# Side-chain requirements of a minibinder against a deazaflavin-dependent oxidoreductase

The target was a nitroreductase family deazaflavin-dependent oxidoreductase from Actinomycetes: MHTSWNDQIIAEFRANGGYVSWSSDEDFAAGRPIPPRIPGFDERGMPLILVHHTGAKTGRERISPLFFQPVGDGWAVFGTHGGSPRDPVWYRNLVANPRAVVETGTERVPVVARLAQGVEREEIWAKEIALVPKFAEFEAAAGRQIPVVLLERVP

The starting design was a 65-residue minibinder: MSAIEKFLELMDKVNASIVDLSNEEAFEVIKKLVKENGINVSDAKIKRWKALYDILTSSPKDDDD

A model of the two together, with the target as the first chain:
């Protein structure tokens, strides 16, 4: 129907200081283990950001919960799209309108999106695939260079 | 192996074929596969675990696009 599968995740993010768990709220409250698949998880779960961006077709605000890598005082996000040959919609929206907002557990930060290139891109990507080796498999499956997007604070 | 670990292994095998489907279409495929693979998991947990998997693979969906 019209269920946004992200609504519950966004609500949990906001209620839990920017963290979500793999299991239900009941599993989290009971302290059942977070899967060991992603290094760097702690007892609170997975730290995310919410990227508020503008739909390229509709002009409407969209909110994408994304895994991220801290870069300086900003964030990197990755357009792996699970290995699809197509870029994810949130990336295409950021290309069309690079002004966005990063929501963390503590702040909402206006940012400008910029595509990382060259050595900068390669260093961020190398670190990311060391943390999440599956991303290298996604790049191979996608048949495209995965965009690495820097979300930089607006002064 | 826990249900979440079995689910993740299943998703790693099938995600490429379902990543571009709507949430509803993907859910029906996943429900069938979960049953076929003997994974004891509620529909609510399937939806949640799928949403989290999509986030981890940088493909969170918005049905309004």
């Amino acid at each position: 129907m019209h269920t946004s599968w992200n609504d519950q995740i966004i609500a949990e993010f906001r209620a839990n200081g920017g963290y979500v768990s793999w299991s239900s709220d009941e599993d989290f409250a009971a302290g059942r283990p977070i899967p060991p698949r992603i290094p760097g998880f702690d007892e609170r779960g997975m730290p995310l950001i919410l990227v508020h961006h503008t739909g390229a077709k509709t002009g409407r605000e969209r909110i994408s919960p994304l895994f991220f890598q801290p870069v300086g005082d900003g964030w990197a996000v990755f357009g792996t799209h699970g290995g699809s040959p197509r870029d994810p919609v949130w990336y295409r929206n950021l290309v069309a309108n690079p002004r966005a907002v990063v929501e963390t557990g503590t702040e909402r930060v206006p940012v400008v999106a910029r595509l990382a290139q060259g050595v900068e891109r390669e260093e961020i990507w190398a670190k990311e695939i060391a943390l999440v080796p599956k991303f290298a498999e996604f790049e191979a499956a996608a048949g495209r260079q995965i965009p690495v997007v820097l979300l930089e604070r607006v002064p | 192996m826990s249900a979440i670990e079995k689910f993740l292994e299943l998703m790693d095998k099938v995600n490429a074929s379902i990543v571009d489907l709507s949430n509803e279409e993907a859910f029906e495929v996943i429900k069938k596969l979960v049953k076929e693979n003997g994974i004891n998991v509620s529909d609510a947990k399937i939806k949640r675990w799928k949403a989290l998997y999509d986030i981890l693979t940088s493909s969170p969906k918005d049905d309004d696009d």

The site on the target combined aromatic residues (W5, W22, F67, W90), aliphatic residues (I9, V20, M46, L48) and the T80–G82 loop with charged groups such as E12, R62 and K134. The binder met it mainly through helix 3 and the C-terminal loop. All structures and binding changes described here were computational predictions rather than experimental observations. Below, target residues are marked as such, and all others belong to the binder.

## 1. E5->D, F27->Y, L52->S and S58->N

Together, these substitutions were predicted to impair binding relative to the starting design. In helix 3, L52 had rested against target I9, V20 and W22. Serine kept only the tryptophan, adding a hydrogen bond to its backbone. In the loop, N58 exchanged a hydrogen bond to target T80 for one to the target F67 backbone. Y27 still met target W5, and position 5 had no steady partner. Lost nonpolar contact at position 52 was one plausible cause.

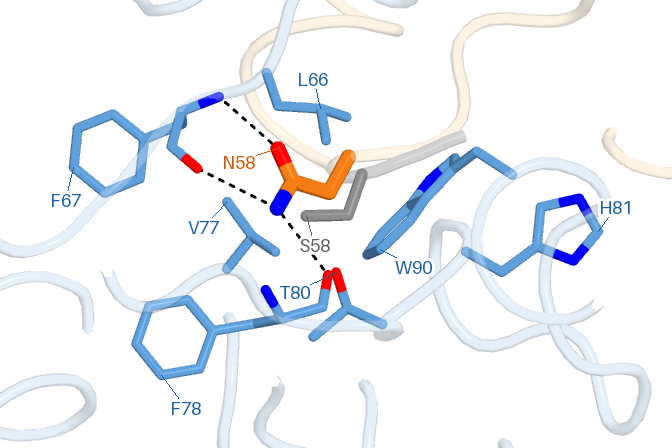
S58->N near target F67, F78 and T80, with the old side chain in gray, the new one in orange and target residues in blue. Throughout, dashed lines are the polar contacts of just the one model drawn; only those that persist from model to model count as bonds in the text.

## 2. W49->M and D65->V

This mutant left predicted binding essentially unchanged and was not kept. W49, in helix 3, had lain against target W22 and hydrogen-bonded to its backbone, whereas methionine only grazed it. At the C-terminus, valine replaced the salt bridge to target R62 with a backbone hydrogen bond. Neither original side chain appeared indispensable.

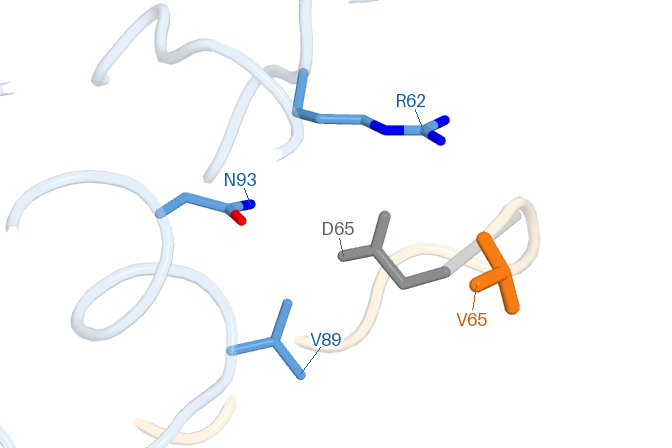
D65->V beside target R62, V89 and N93.

## 3. R48->K and D64->L

The pair was predicted to improve binding, and the mutant became the running best. In helix 3, lysine preserved arginine's salt bridge to target E12 and its hydrogen bonds to the backbone of target S21 and S23, while adding contact with target Q8 and I9. L64 gave up a salt bridge and a backbone hydrogen bond to target R62. The slimmer lysine may have fitted better, although the two effects were not separated.

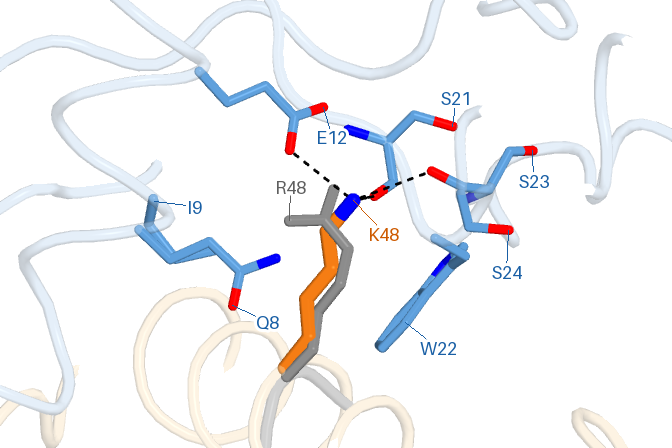
R48->K among target Q8, I9, E12, S21 and S23.

## 4. L52->T and L64->D

These changes were predicted to impair binding relative to the running best. L52 had spanned target V20, W22 and M46, but the shorter, more polar threonine reached only the tryptophan. D64 recovered a backbone hydrogen bond to target R62, without the salt bridge. As with serine, the result suggested that this hydrophobic patch needed leucine's reach.

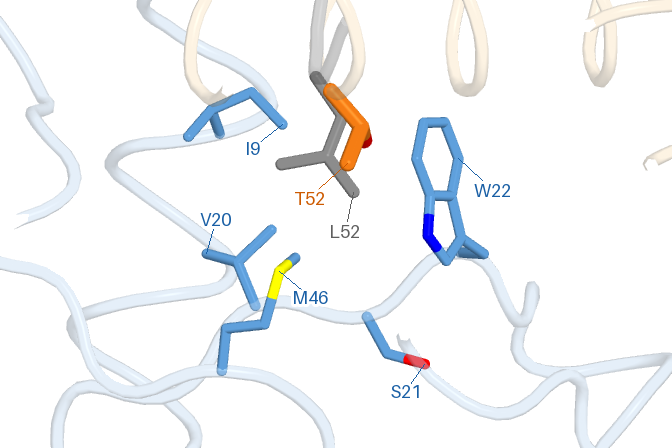
L52->T facing target V20, W22 and M46.

## 5. I4->T, E5->R, D12->P and L64->A

This combination was predicted to impair binding severely. In helix 1, T4 lost target I34, R5 found no steady partner, and P12 lost the salt bridge to target K134. A64 gained a backbone hydrogen bond to target R62. Proline lacks the amide hydrogen that a helix uses for its internal bonds, so it may have distorted helix 1. Consistent with that, N15 and D20 lost their hydrogen bonds to target G82 and S84.

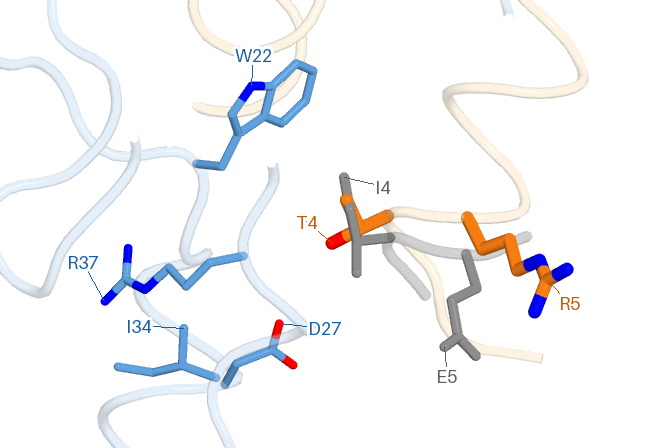
I4->T and E5->R near target W22, I34 and R37.

## 6. L52->E and Y53->H

These neighbouring helix 3 substitutions were predicted to impair binding greatly. Glutamate left target V20 and M46 and hydrogen-bonded to the target S23 backbone, while histidine lost tyrosine's faint contacts with target W22 and F138. I4 and L8 also parted from target W22. Placing a charge against a nonpolar patch was probably costly, since a carboxylate gives up its surrounding water reluctantly.

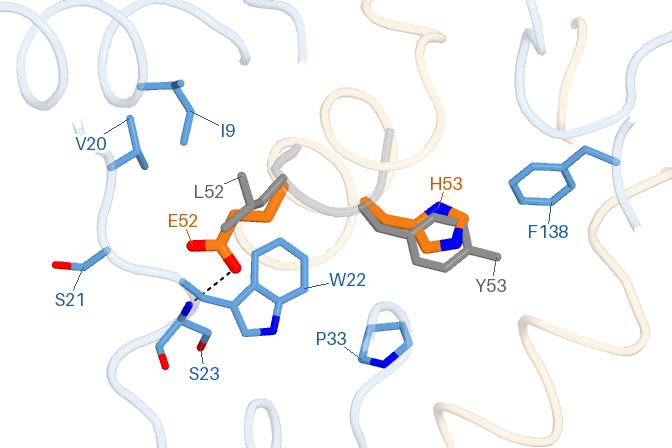
L52->E and Y53->H with target V20, W22, S23 and F138.

## 7. K48->R and L52->I

The two conservative substitutions were predicted to impair binding. Arginine retained the salt bridge to target E12 but lost target Q8, I9 and S23. Isoleucine touched target I9 and W22 but no longer reached target V20 or M46. Shape may therefore have mattered beyond charge and hydrophobicity, at either position or both.

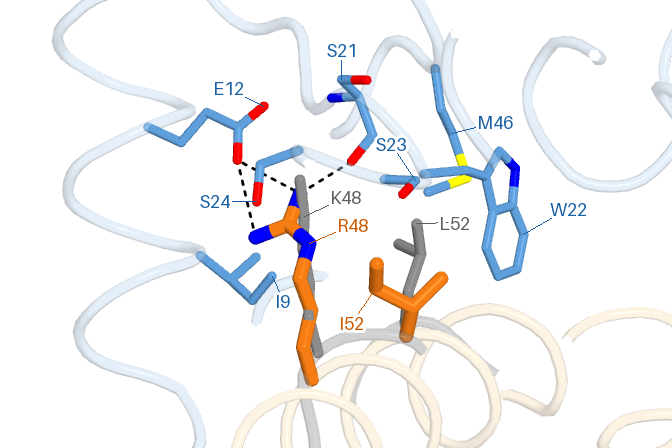
K48->R and L52->I among target I9, E12, W22 and M46.

## 8. K45->Q, A51->Q, I55->A and D63->E

This mutant was predicted to improve binding, and all four substitutions were carried forward. A51 had only brushed the target, whereas glutamine lay against target W5, N6 and I9 and hydrogen-bonded to the backbone there. A55 relinquished target I9 and L66 but formed a backbone-to-backbone hydrogen bond with target F67, perhaps because a smaller side chain let helix 3 approach more closely. Q45 traded a salt bridge with target D27 for contact with target S24, and E63 had no steady partner. No single change could be credited.

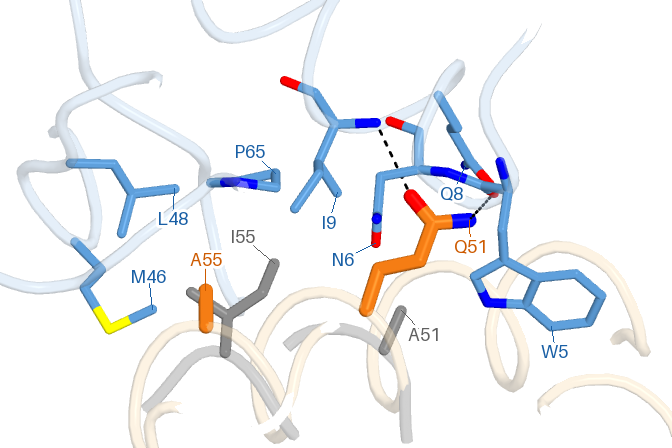
I55->A and A51->Q with target W5, N6, I9, L48 and P65.

## 9. A3->Q and A55->E

Against the new running best, this pair was predicted to impair binding sharply. Position 3 made no steady contact in either form. E55 kept target P65 but lost target L48 and the backbone bond to target F67, and nearby Q51 lost its hydrogen bonds. A long, charged side chain seemed poorly suited to this close, nonpolar part of the site.

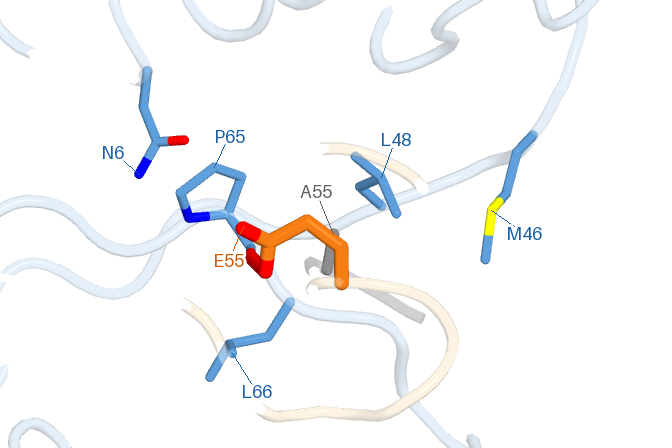
A55->E beside target L48, P65 and L66.

## 10. F27->T and K61->G

This mutant was predicted to impair binding. In helix 2, threonine still touched target W5, and loop position 61 made only marginal contacts before and after. The contacts did not explain the decline, although a smaller surface against the tryptophan or a more flexible loop could have contributed.

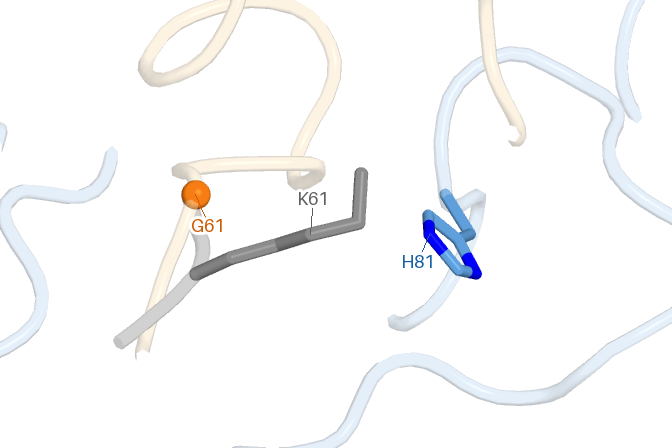
K61->G near target H81.

## 11. L56->F, S58->A, S59->Y and P60->Y

These substitutions were predicted to impair binding by a wide margin. Near the end of helix 3, F56 left target M46 and reached target V132 and F135. A58 lost serine's hydrogen bonds to target F78, T80 and W90. Y59 stayed against target H81, while Y60 exchanged target L66 for target S64 and bonded to the target P65 backbone. Added aromatic bulk, lost hydrogen bonds and the removal of a rigid proline were all possible causes.

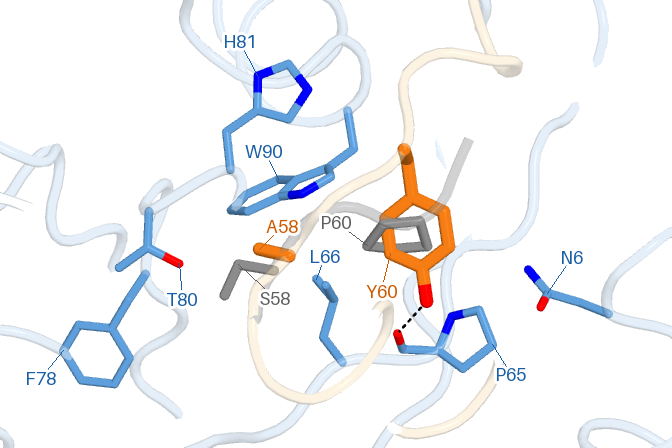
P60->Y and S58->A among target P65, L66, F78, T80 and W90.

## 12. E5->L and Q45->F

The two hydrophobic substitutions were predicted to impair binding strongly. L5 lost glutamate's contact with target P36, and position 45, in helix 3, shifted from target S24 to target D27. Elsewhere, I4 and L8 lost contact with target W22, and W49 lost its hydrogen bond to it. The damage may thus have been indirect, arising from a looser fit around that tryptophan.

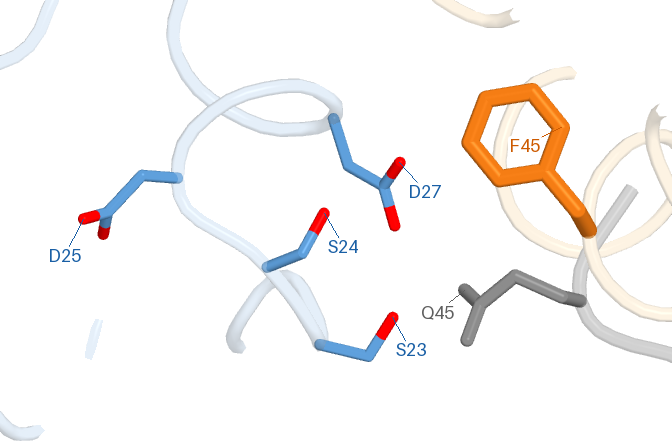
Q45->F beside target S24 and D27.

## 13. T57->S and S58->G

This pair was predicted to improve binding and entered the running best. At the end of helix 3, S57 preserved threonine's backbone hydrogen bonds to target T80, H81 and G82 and its contact with target F138. G58 lost serine's side-chain bonds to target F78 and T80, kept the bond to target W90, and gained a backbone-to-backbone bond with target H81. Glycine's conformational freedom may have helped the chain follow the target loop.

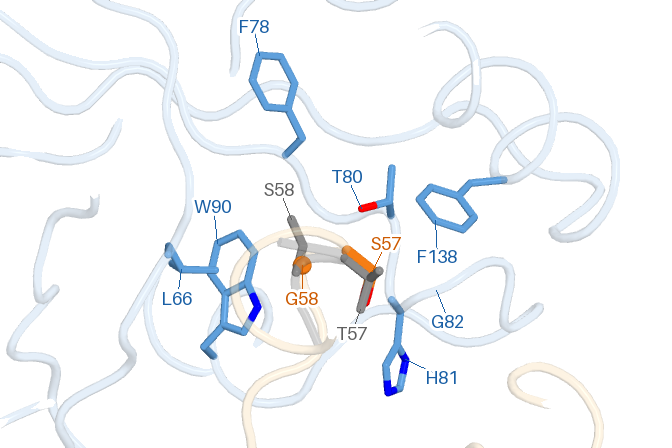
S58->G and T57->S with target T80, H81, G82, W90 and F138.

## 14. I4->L, K48->R, A55->I and L64->D

This mutant, which restored three starting residues, was predicted to impair binding. I55 regained target I9 and L66 but lost the backbone bond to target F67, and G58 lost its bond to target H81. D64 no longer touched target R62, R48 matched lysine's contacts, and L4 added target R37. Extra side-chain contact apparently failed to compensate for poorer backbone pairing, though no substitution was isolated.

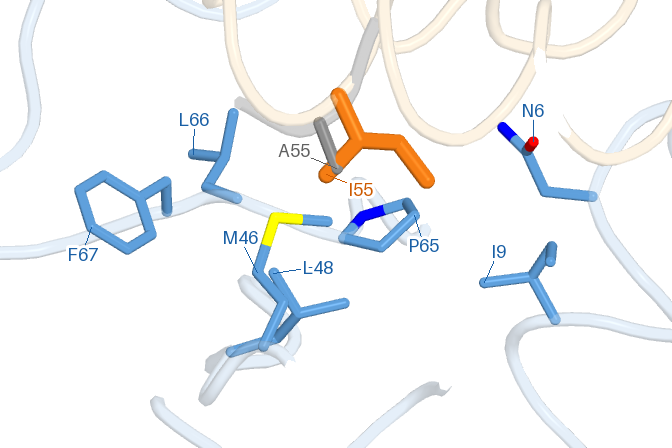
A55->I among target I9, L48, P65, L66 and F67.

## 15. K48->Y, Q51->H, L56->G and E63->T

This set was predicted to impair binding severely. Y48 gained contact with target Q8 and I9 but reduced the salt bridge with target E12 to a hydrogen bond. G56 scarcely reached target M46, F67 and F135, which leucine had covered. H51 preserved glutamine's contacts, and position 63 remained peripheral. The lost charge, the uncovered hydrophobic surface and glycine's low helix propensity could each have contributed.

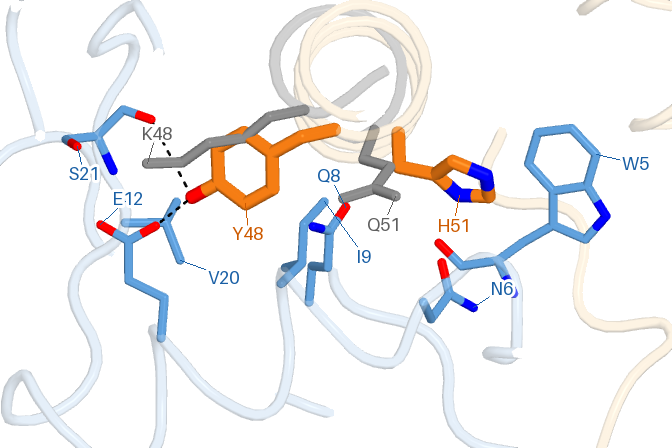
K48->Y and Q51->H near target W5, Q8, I9 and E12.

## 16. S57->T and E63->D

These substitutions had no appreciable effect on predicted binding, so the running best was retained. T57 made the same contacts as serine, mostly through its backbone, and D63 only grazed target W5. Tolerance of threonine hinted that G58 had mattered more in mutant 13, although the accompanying change at position 63 left this uncertain.

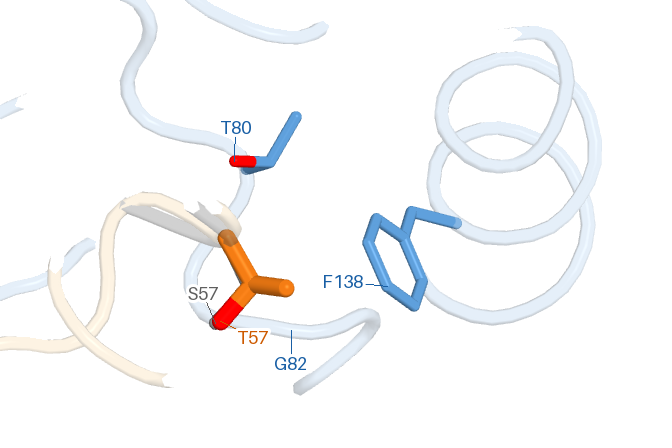
S57->T beside target T80, G82 and F138.

## 17. Q51->Y and L64->F

The two aromatic substitutions were predicted to impair binding. Y51 kept glutamine's interactions with target W5 and I9 and added target Q8, while F64 moved from target R62 to target H2. These modest contact changes offered no clear explanation.

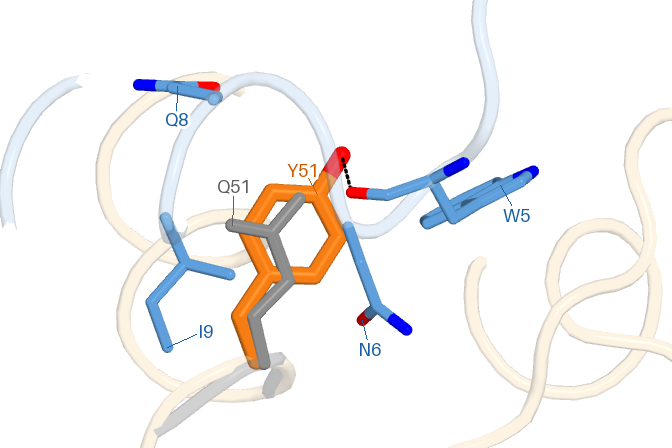
Q51->Y with target W5, N6, Q8 and I9.

## The final design and the preferences of the site

Mutant 13 was the best design overall, with predicted binding far better than at the start. It carried K45->Q, R48->K, A51->Q, I55->A, T57->S, S58->G, D63->E and D64->L.

Its sequence was: MSAIEKFLELMDKVNASIVDLSNEEAFEVIKKLVKENGINVSDAQIKKWKQLYDALSGSPKDELD

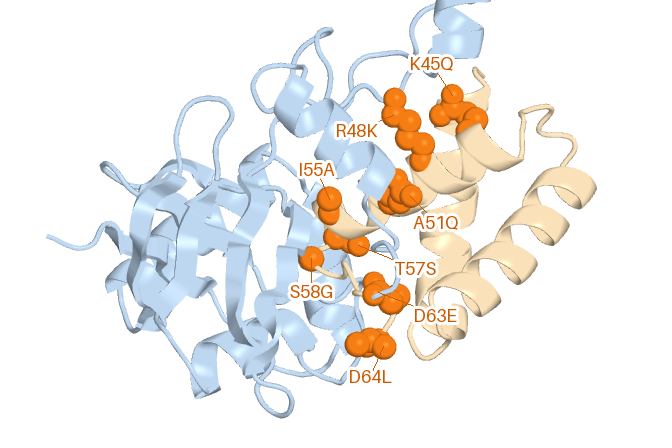
The final complex, with the target in pale blue, the binder in pale orange and side chains that differ from the start as orange spheres.

Because every mutant combined substitutions, preferences at single positions remained inferences. The predictions favored an interface carried by helix 3, with two leucines as hydrophobic anchors: L52 against target I9, V20, W22 and M46, and L56 against target M46, F67 and F135. Beside them, they favored lysine at 48 to pair with target E12, and glutamine at 51 to meet the target W5 backbone. Small residues were preferred where the two backbones paired: alanine at 55 against target F67, and serine or threonine at 57 followed by glycine at 58 along the target T80–G82 loop.

Around this core, the favored designs kept I4 and L8 against target W22, F27 against target W5, D12 paired with target K134, and P60 against target L66 and W90. Salt bridges from the tail to target R62 appeared dispensable. The predictions disfavored mutants with glutamate at 52 or 55, shorter or β-branched residues at 52, glycine or phenylalanine at 56, proline within helix 1, or new aromatic bulk at 45, 48, 51 or in the C-terminal loop.